# Fitting a minibinder to protocatechuate 3,4-dioxygenase

How do you cover a surface that is both greasy and charged? This site on protocatechuate 3,4-dioxygenase from Burkholderiales mixes aromatic rings with acidic and basic side chains, so a binder must bury the rings without stranding the charges.

Here is the target: MSQPTPALPITSSQTIGPFPHEGWRWAFDAGNAARPVQITGRVFDGDGVPVSDAVLEAWVPGAEAGAAVPGLPGLYRTHTADDGTFGFALPHHGIANEPACYVVVFARGLLKHQFTAVYLADDPSAPLLKQVPAERRATLLAQPAAGGGHTWDLHLQGPAETVFFDFS

And here is our starting binder, 64 residues with an N-terminal loop and two helices: SQRVKVKDPKKFRKILMERLKAYEEVTQKILEKAANGDGKLSEEEIENLIEFFEFVIWLLEQFR

Folding the sequences together gives this model.
């Protein structure tokens, strides 16, 4: 009745189990400085510690977003560096009241994907942003950087927690 | 510490389903390999499946 199950390799430095931050490695965007929307930032946990193993996907609205990866239109996937920093280089979509992109984030220790959005400026007419309590809207606003582009830090938990959405 | 529940989530649920469809081709190929082979998958293939199914579980919660 029982059959041998193929064993996953185990090394002294590894644990067999879910590693969501390492999935879809072929789909990561190499970046392109010519893209008009540059967003950089850092991911923090609830204690304010940088998260070095987070994966972030930007989903850019609109057909003109193009495809960084064949078969995945509008998707720009990145991960954090050892110091928790990440970067998106995105096309501009031009659609009124939409965010610069939607962002899906996941990391070791979160156990669930989180869905958010980033805006390059406050937009009182944006339907999604209007649903966010006023005191939390700033967590979705990227700030202009002195050298160009925008900065946006992502806080997974804690008093500065970024707004994440629930569509249930 | 609390997620914001979106009023009238239909647009966003549709976006989530479109993302699921965008991953379908690669995931189907991995599943076919697992079904037709000796059951050995690379570490990357296992990670792709785990991420896909975790996304599906999270997505189902958005339709509750």
């Amino acid at each position: 009745m029982s059959q041998p199950t193929p064993a996953l390799p185990i090394t002294s430095s590894q644990t067999i189990g879910p590693f969501p931050h390492e999935g879809w490695r072929w789909a990561f965007d190499a970046g392109n400085a010519a893209r008009p929307v540059q967003i950089t930032g850092r991911v923090f946990d609830g204690d304010g510690v940088p998260v070095s193993d987070a994966v972030l996907e930007a989903w850019v609205p609109g057909a003109e977003a193009g495809a960084a990866v064949p078969g995945l239109p509008g998707l720009y996937r990145t991960h954090t560096a050892d110091d928790g920093t990440f970067g998106f280089a995105l096309p501009h979509h031009g659609i009124a009241n939409e965010p610069a992109c939607y962002v899906v984030v996941f990391a070791r220790g979160l156990l669930k994907h989180q869905f958010t959005a980033v805006y390059l400026a406050d937009d009182p007419s944006a339907p999604l942003l209007k649903q966010v309590p006023a005191e939390r809207r700033a967590t979705l606003l990227a700030q202009p950087a002195a050298g160009g582009g925008h900065t946006w830090d992502l806080h997974l938990q804690g008093p500065a927690e970024t707004v994440f959405f629930d569509f249930s | 510490s609390q997620r914001v529940k979106v009023k009238d989530p239909k647009k966003f649920r549709k976006i989530l389903m479109e993302r699921l469809k965008a991953y379908e081709e690669v995931t189907q190929k991995i599943l076919e390999k697992a079904a037709n082979g000796d059951g050995k998958l690379s570490e990357e293939e296992i990670e792709n499946l785990i991420e896909f199914f975790e996304f599906v579980i999270w997505l189902l919660e958005q339709f509750r």

Every structure and verdict you will meet comes from computational prediction, with nothing measured.

## The loop and the helices

In trial 1, the binder changes from R to K at position 3 and W to F at position 58, and it ranks higher. In the loop, K3 trades a salt bridge with target D166 for a hydrogen bond to Q114 and added packing on F165. On helix 2, F58 loses tryptophan's hydrogen bond to the backbone of target H113 but still packs on that residue. Either mutation could be responsible, and both stay in the best design so far.

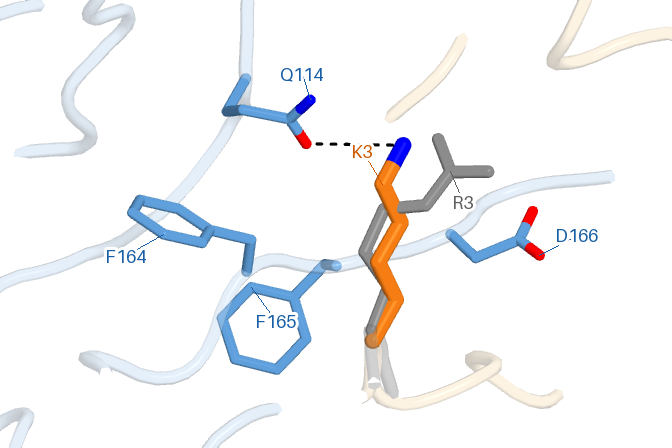
R to K at position 3 near target Q114, F164, F165 and D166, with the old side chain gray, the new one orange and the target blue. The close-ups each come from a single predicted structure, whose polar contacts are dashed; the text goes by what most predictions agree on, which may be fewer bonds.

Trial 2 brings A to P at position 22 and E to A at position 45. It ranks far lower, with no reliable pose. A22 was resting on target L72, while E45 had no stable partner. Proline lacks a backbone NH, so it may disrupt helix 1.

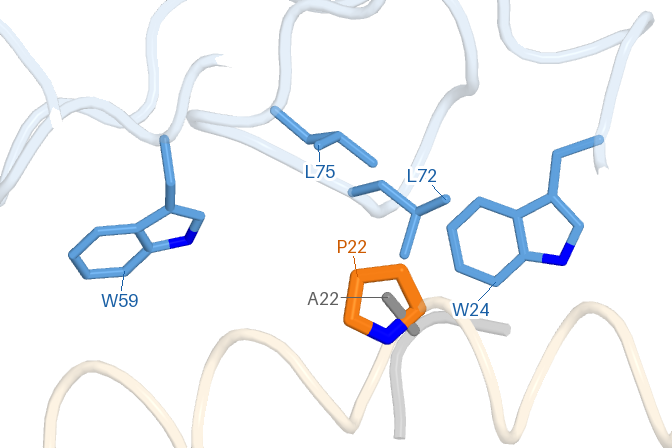
A to P at position 22, with target W24, W59, L72 and L75.

With R to I at position 13 and Y to F at position 23, trial 3 also ranks much worse. The complex is too uncertain to read, but both helix 1 mutations remove hydrogen-bond donors: R13 was bonding to the backbone of target F167, and Y23 to target E57.

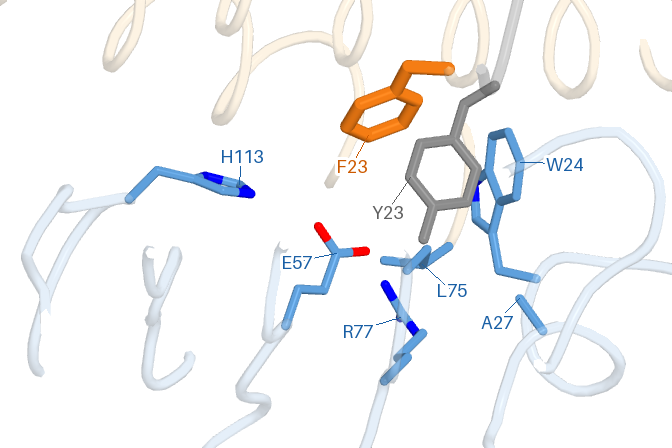
Y to F at position 23, laid onto the earlier pose near target W24, E57 and R77.

Trial 4 changes helix 2, E to D at position 44 and Q to I at position 62, and predicted binding is greatly reduced. The shorter D44 loses touch with target R25. I62 still packs on target F167 but gives up glutamine's hydrogen bond to its backbone. Either loss could matter.

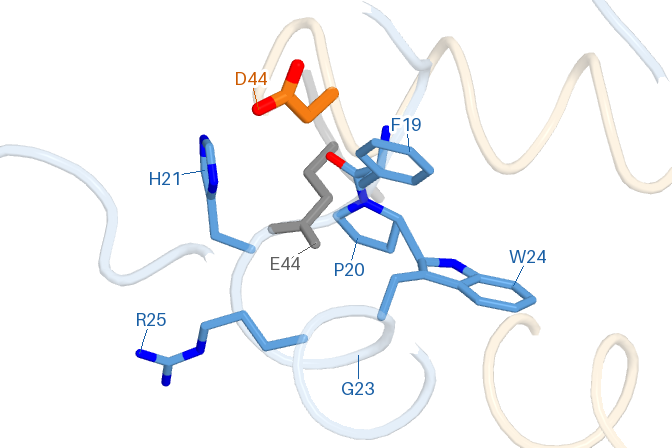
E to D at position 44, with target G23, W24 and R25.

## Around the target's F167 and F115

Take V to H at position 6 and L to V at position 16: trial 5 ranks far lower. No convincing pose emerges. V6 was nestled among target L128, F165 and F167, and L16 against F115 and F167. A polar ring at the first site or a shorter side chain at the second could spoil this hydrophobic packing.

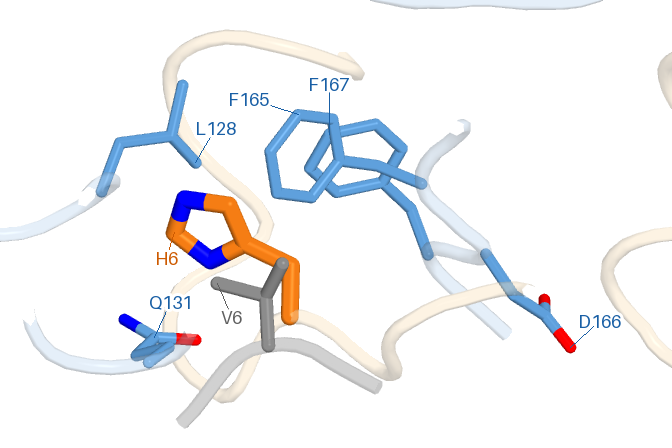
V to H at position 6, with target L128, F165 and F167.

Trial 6, E to P at position 45 and Q to Y at position 62, ranks much worse. The binder shifts, and Y62 keeps neither of glutamine's contacts with target F167. Position 45 still has no lasting partner, though proline could disturb helix 2.

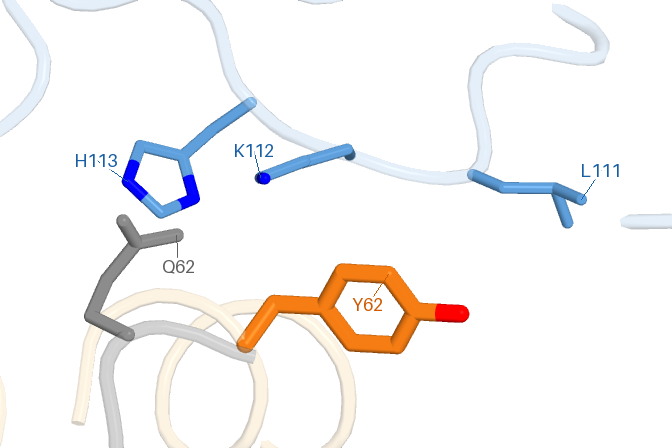
Q to Y at position 62, with the old binder laid onto the new pose near target L111, K112 and H113.

## Along the helical face

For trial 7, we have N to I at position 48 and F to L at position 58. Predicted binding falls sharply. In a shifted pose, I48 packs on target W26, abandoning the hydrogen bond and packing with W24. L58 keeps target H113 but loses Q114. Both ends of the helix 2 contact change, so the cause is ambiguous.

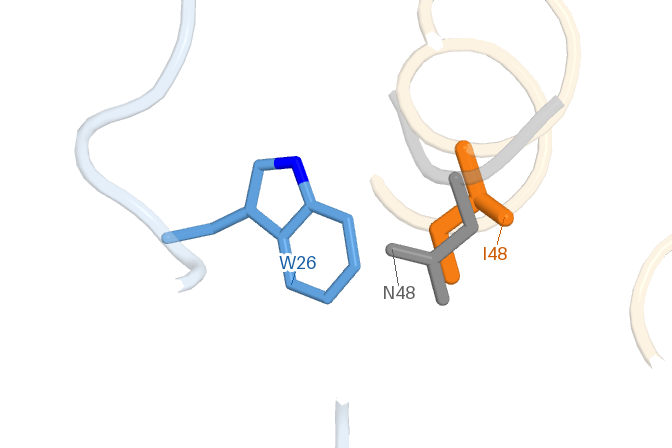
N to I at position 48, with the old binder laid onto the new pose beside target W26.

L to N at position 16 and E to S at position 45 leave trial 8 ranked far lower. N16 only grazes target F115 and F167, probably because a small polar amide is a poor match for those rings. S45 has no consistent contact. The pose moves, and binder E51 loses its salt bridge to target R77.

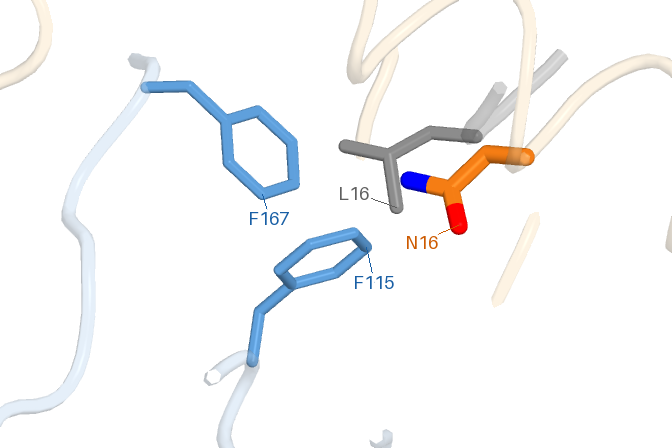
L to N at position 16, with target F115 and F167.

## From the loop to the target's H113

Trial 9 pairs V to H at position 6 with E to T at position 54, and ranks much worse. Again we get no dependable pose. E54 was only brushing target H113, so suspicion falls on histidine in the hydrophobic pocket, a feature shared with trial 5.

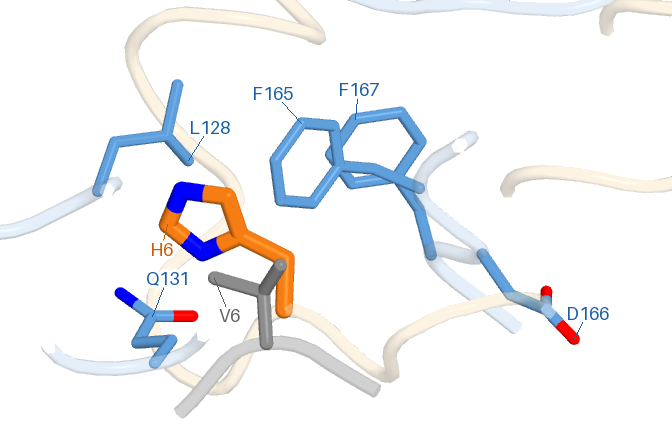
V to H at position 6, with target L128, Q131, F165 and F167.

In trial 10, it is L to F at position 16 and F to M at position 58, and the design ranks far lower. F16 still reaches target F115 and F167, while M58 packs only on H113. The binder shifts, and its K11 loses a salt bridge to target E98. Perhaps F16 is too bulky, or flexible methionine replaces a ring poorly.

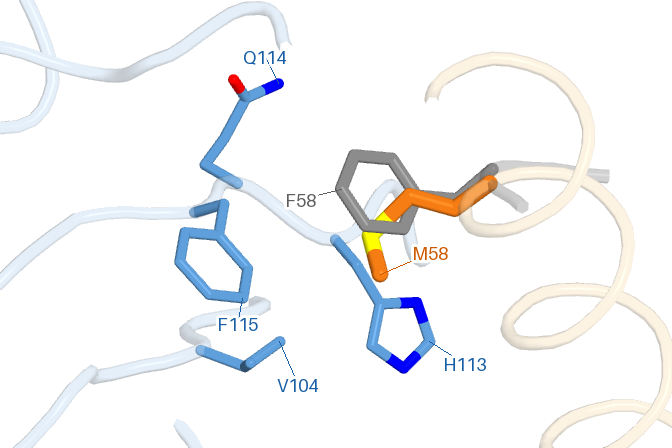
F to M at position 58, with target H113, Q114 and F115.

## Beside the target's W24

Trial 11 combines Y to F at position 23 with N to I at position 48. Predicted binding is much reduced. As the pose changes, both residues leave target W24, F23 for L72 and I48 for W26. Without the hydroxyl, the hydrogen bond to target E57 is gone too. I would infer that these polar side chains help position the helices.

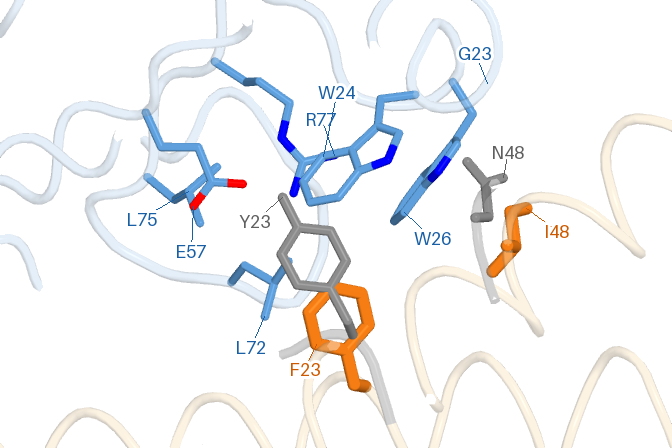
Y to F at position 23 and N to I at position 48, with target W24, W26, E57 and L72.

## The pocket at the target's L128

With V to I at position 6 and F to I at position 58, trial 12 ranks far worse. I6 keeps valine's contacts and adds target Q131, whereas I58 holds only H113. Binder E47 also loses a salt bridge to target R108. Position 58 looks the likelier cause, since all three nonaromatic replacements there accompany large drops.

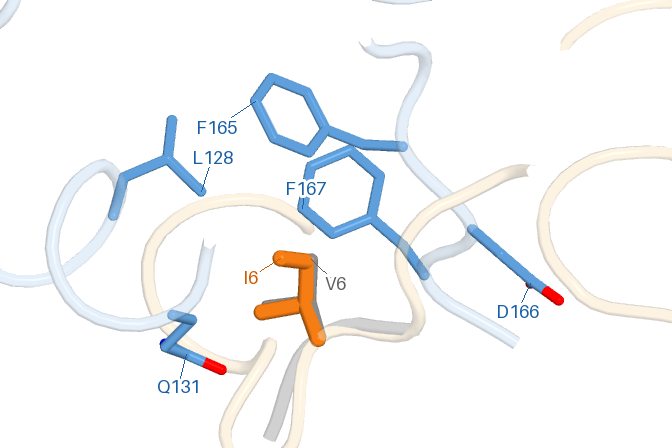
V to I at position 6, with target L128, Q131, F165 and F167.

Trial 13 makes V to I at position 6 and I to M at position 15, and predicted binding is improved. I6 again reaches target Q131. On helix 1, M15 keeps target Y102 and exchanges F115 for W59, plausibly because a flexible, sulfur-bearing chain settles well against rings. We cannot split the credit, but the result further implicates I58 in trial 12. Both mutations join the best design so far.

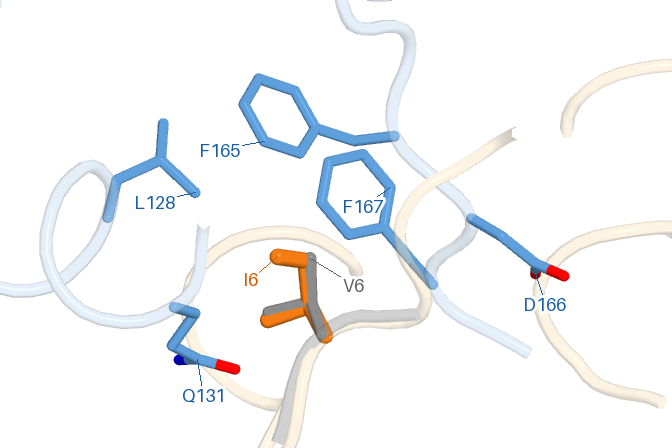
V to I at position 6, with target L128, Q131, F165, D166 and F167.

## Polar contacts across the site

Trial 14 alters helix 1, R to M at position 19 and V to A at position 26, and ranks much lower. M19 still packs on target W59 and adds F115, but loses arginine's hydrogen bond to the P73 backbone. A26 keeps target L72 while losing W24 and W26. The new packing apparently cannot repay these losses.

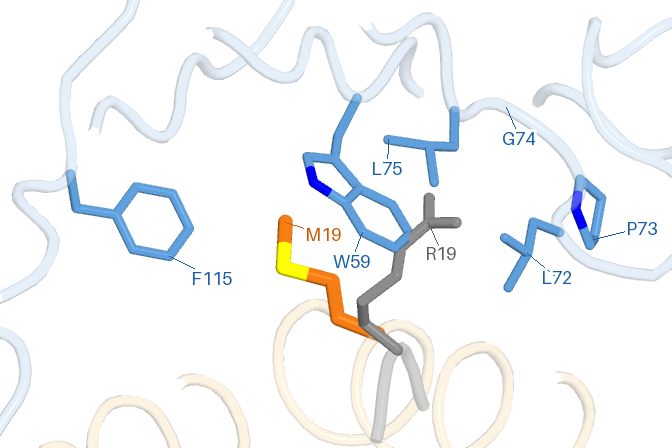
R to M at position 19, with target W59, P73 and F115.

After K to H at position 5 and K to Q at position 11, trial 15 ranks far worse. H5 gains hydrogen bonds to the backbone of target D166 and S168, while Q11 replaces the E98 salt bridge with neutral contacts. The binder moves, parting its V4 from target F165 and its F12 from Y102. Extra hydrogen bonds seem a poor trade for that packing and charge pairing.

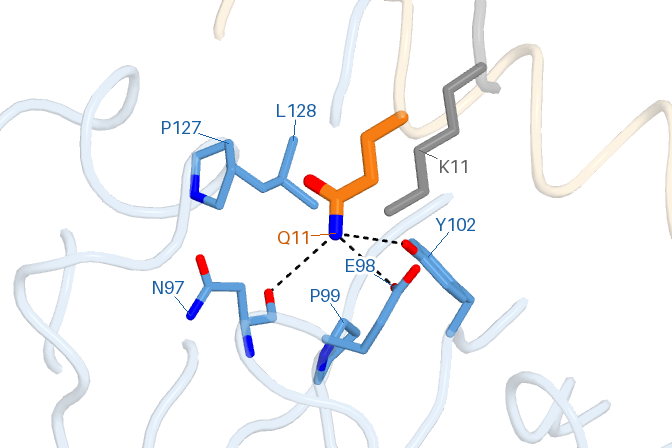
K to Q at position 11, with target N97, E98 and Y102.

Trial 16 has Q to V at position 2 and E to D at position 51, and predicted binding is greatly reduced. V2 keeps a backbone hydrogen bond to target R136 but loses the one to E161. D51 retains the salt bridge to target R77 and escapes the like-charged E57, yet no longer packs on W24 or F106. The pose shifts, so glutamate's extra length may matter.

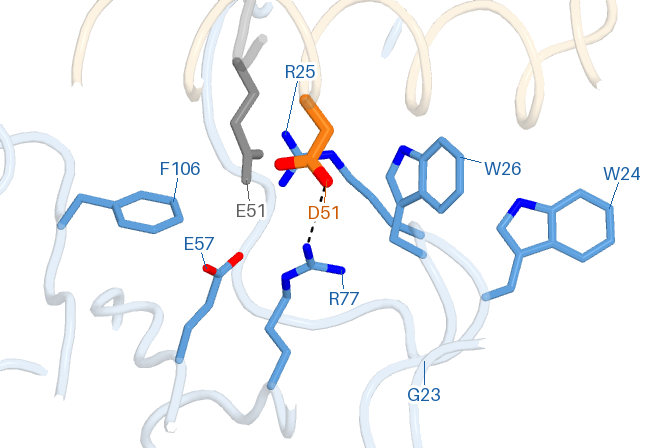
E to D at position 51, with target W24, E57, R77 and F106.

## What this surface asks for

The best design overall comes from trial 13. It carries K3, I6, M15 and F58, and ranks far higher than the start, with a confidently predicted interface.

Its sequence is: SQKVKIKDPKKFRKMLMERLKAYEEVTQKILEKAANGDGKLSEEEIENLIEFFEFVIFLLEQFR

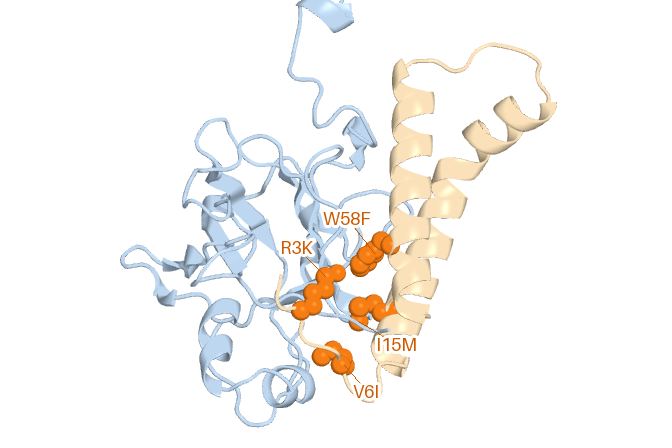
The final complex, with the target pale blue, the binder pale orange and side chains that differ from the start as orange spheres.

Every mutation came with a partner, so take these preferences as inferences. The predictions favor a loop whose V4 and I6 pair their backbones with target F164 and D166, with a branched hydrophobic side chain at position 6. On helix 1, they favor nonpolar F12, M15 and L16 over target Y102, W59 and F115, and V26 against W24 and W26. On helix 2, they favor an aromatic ring at position 58 beside target H113.

Around that packing, the favored polar pairings, binder first, are K11 with E98, Y23 with E57, N48 with W24, E51 with R77, R19 with the P73 backbone, and R13 and Q62 with the F167 backbone. The predictions argue against prolines in these helices, histidine at position 6, resizing L16, shortening E51, and giving up those polar anchors for more hydrophobic side chains.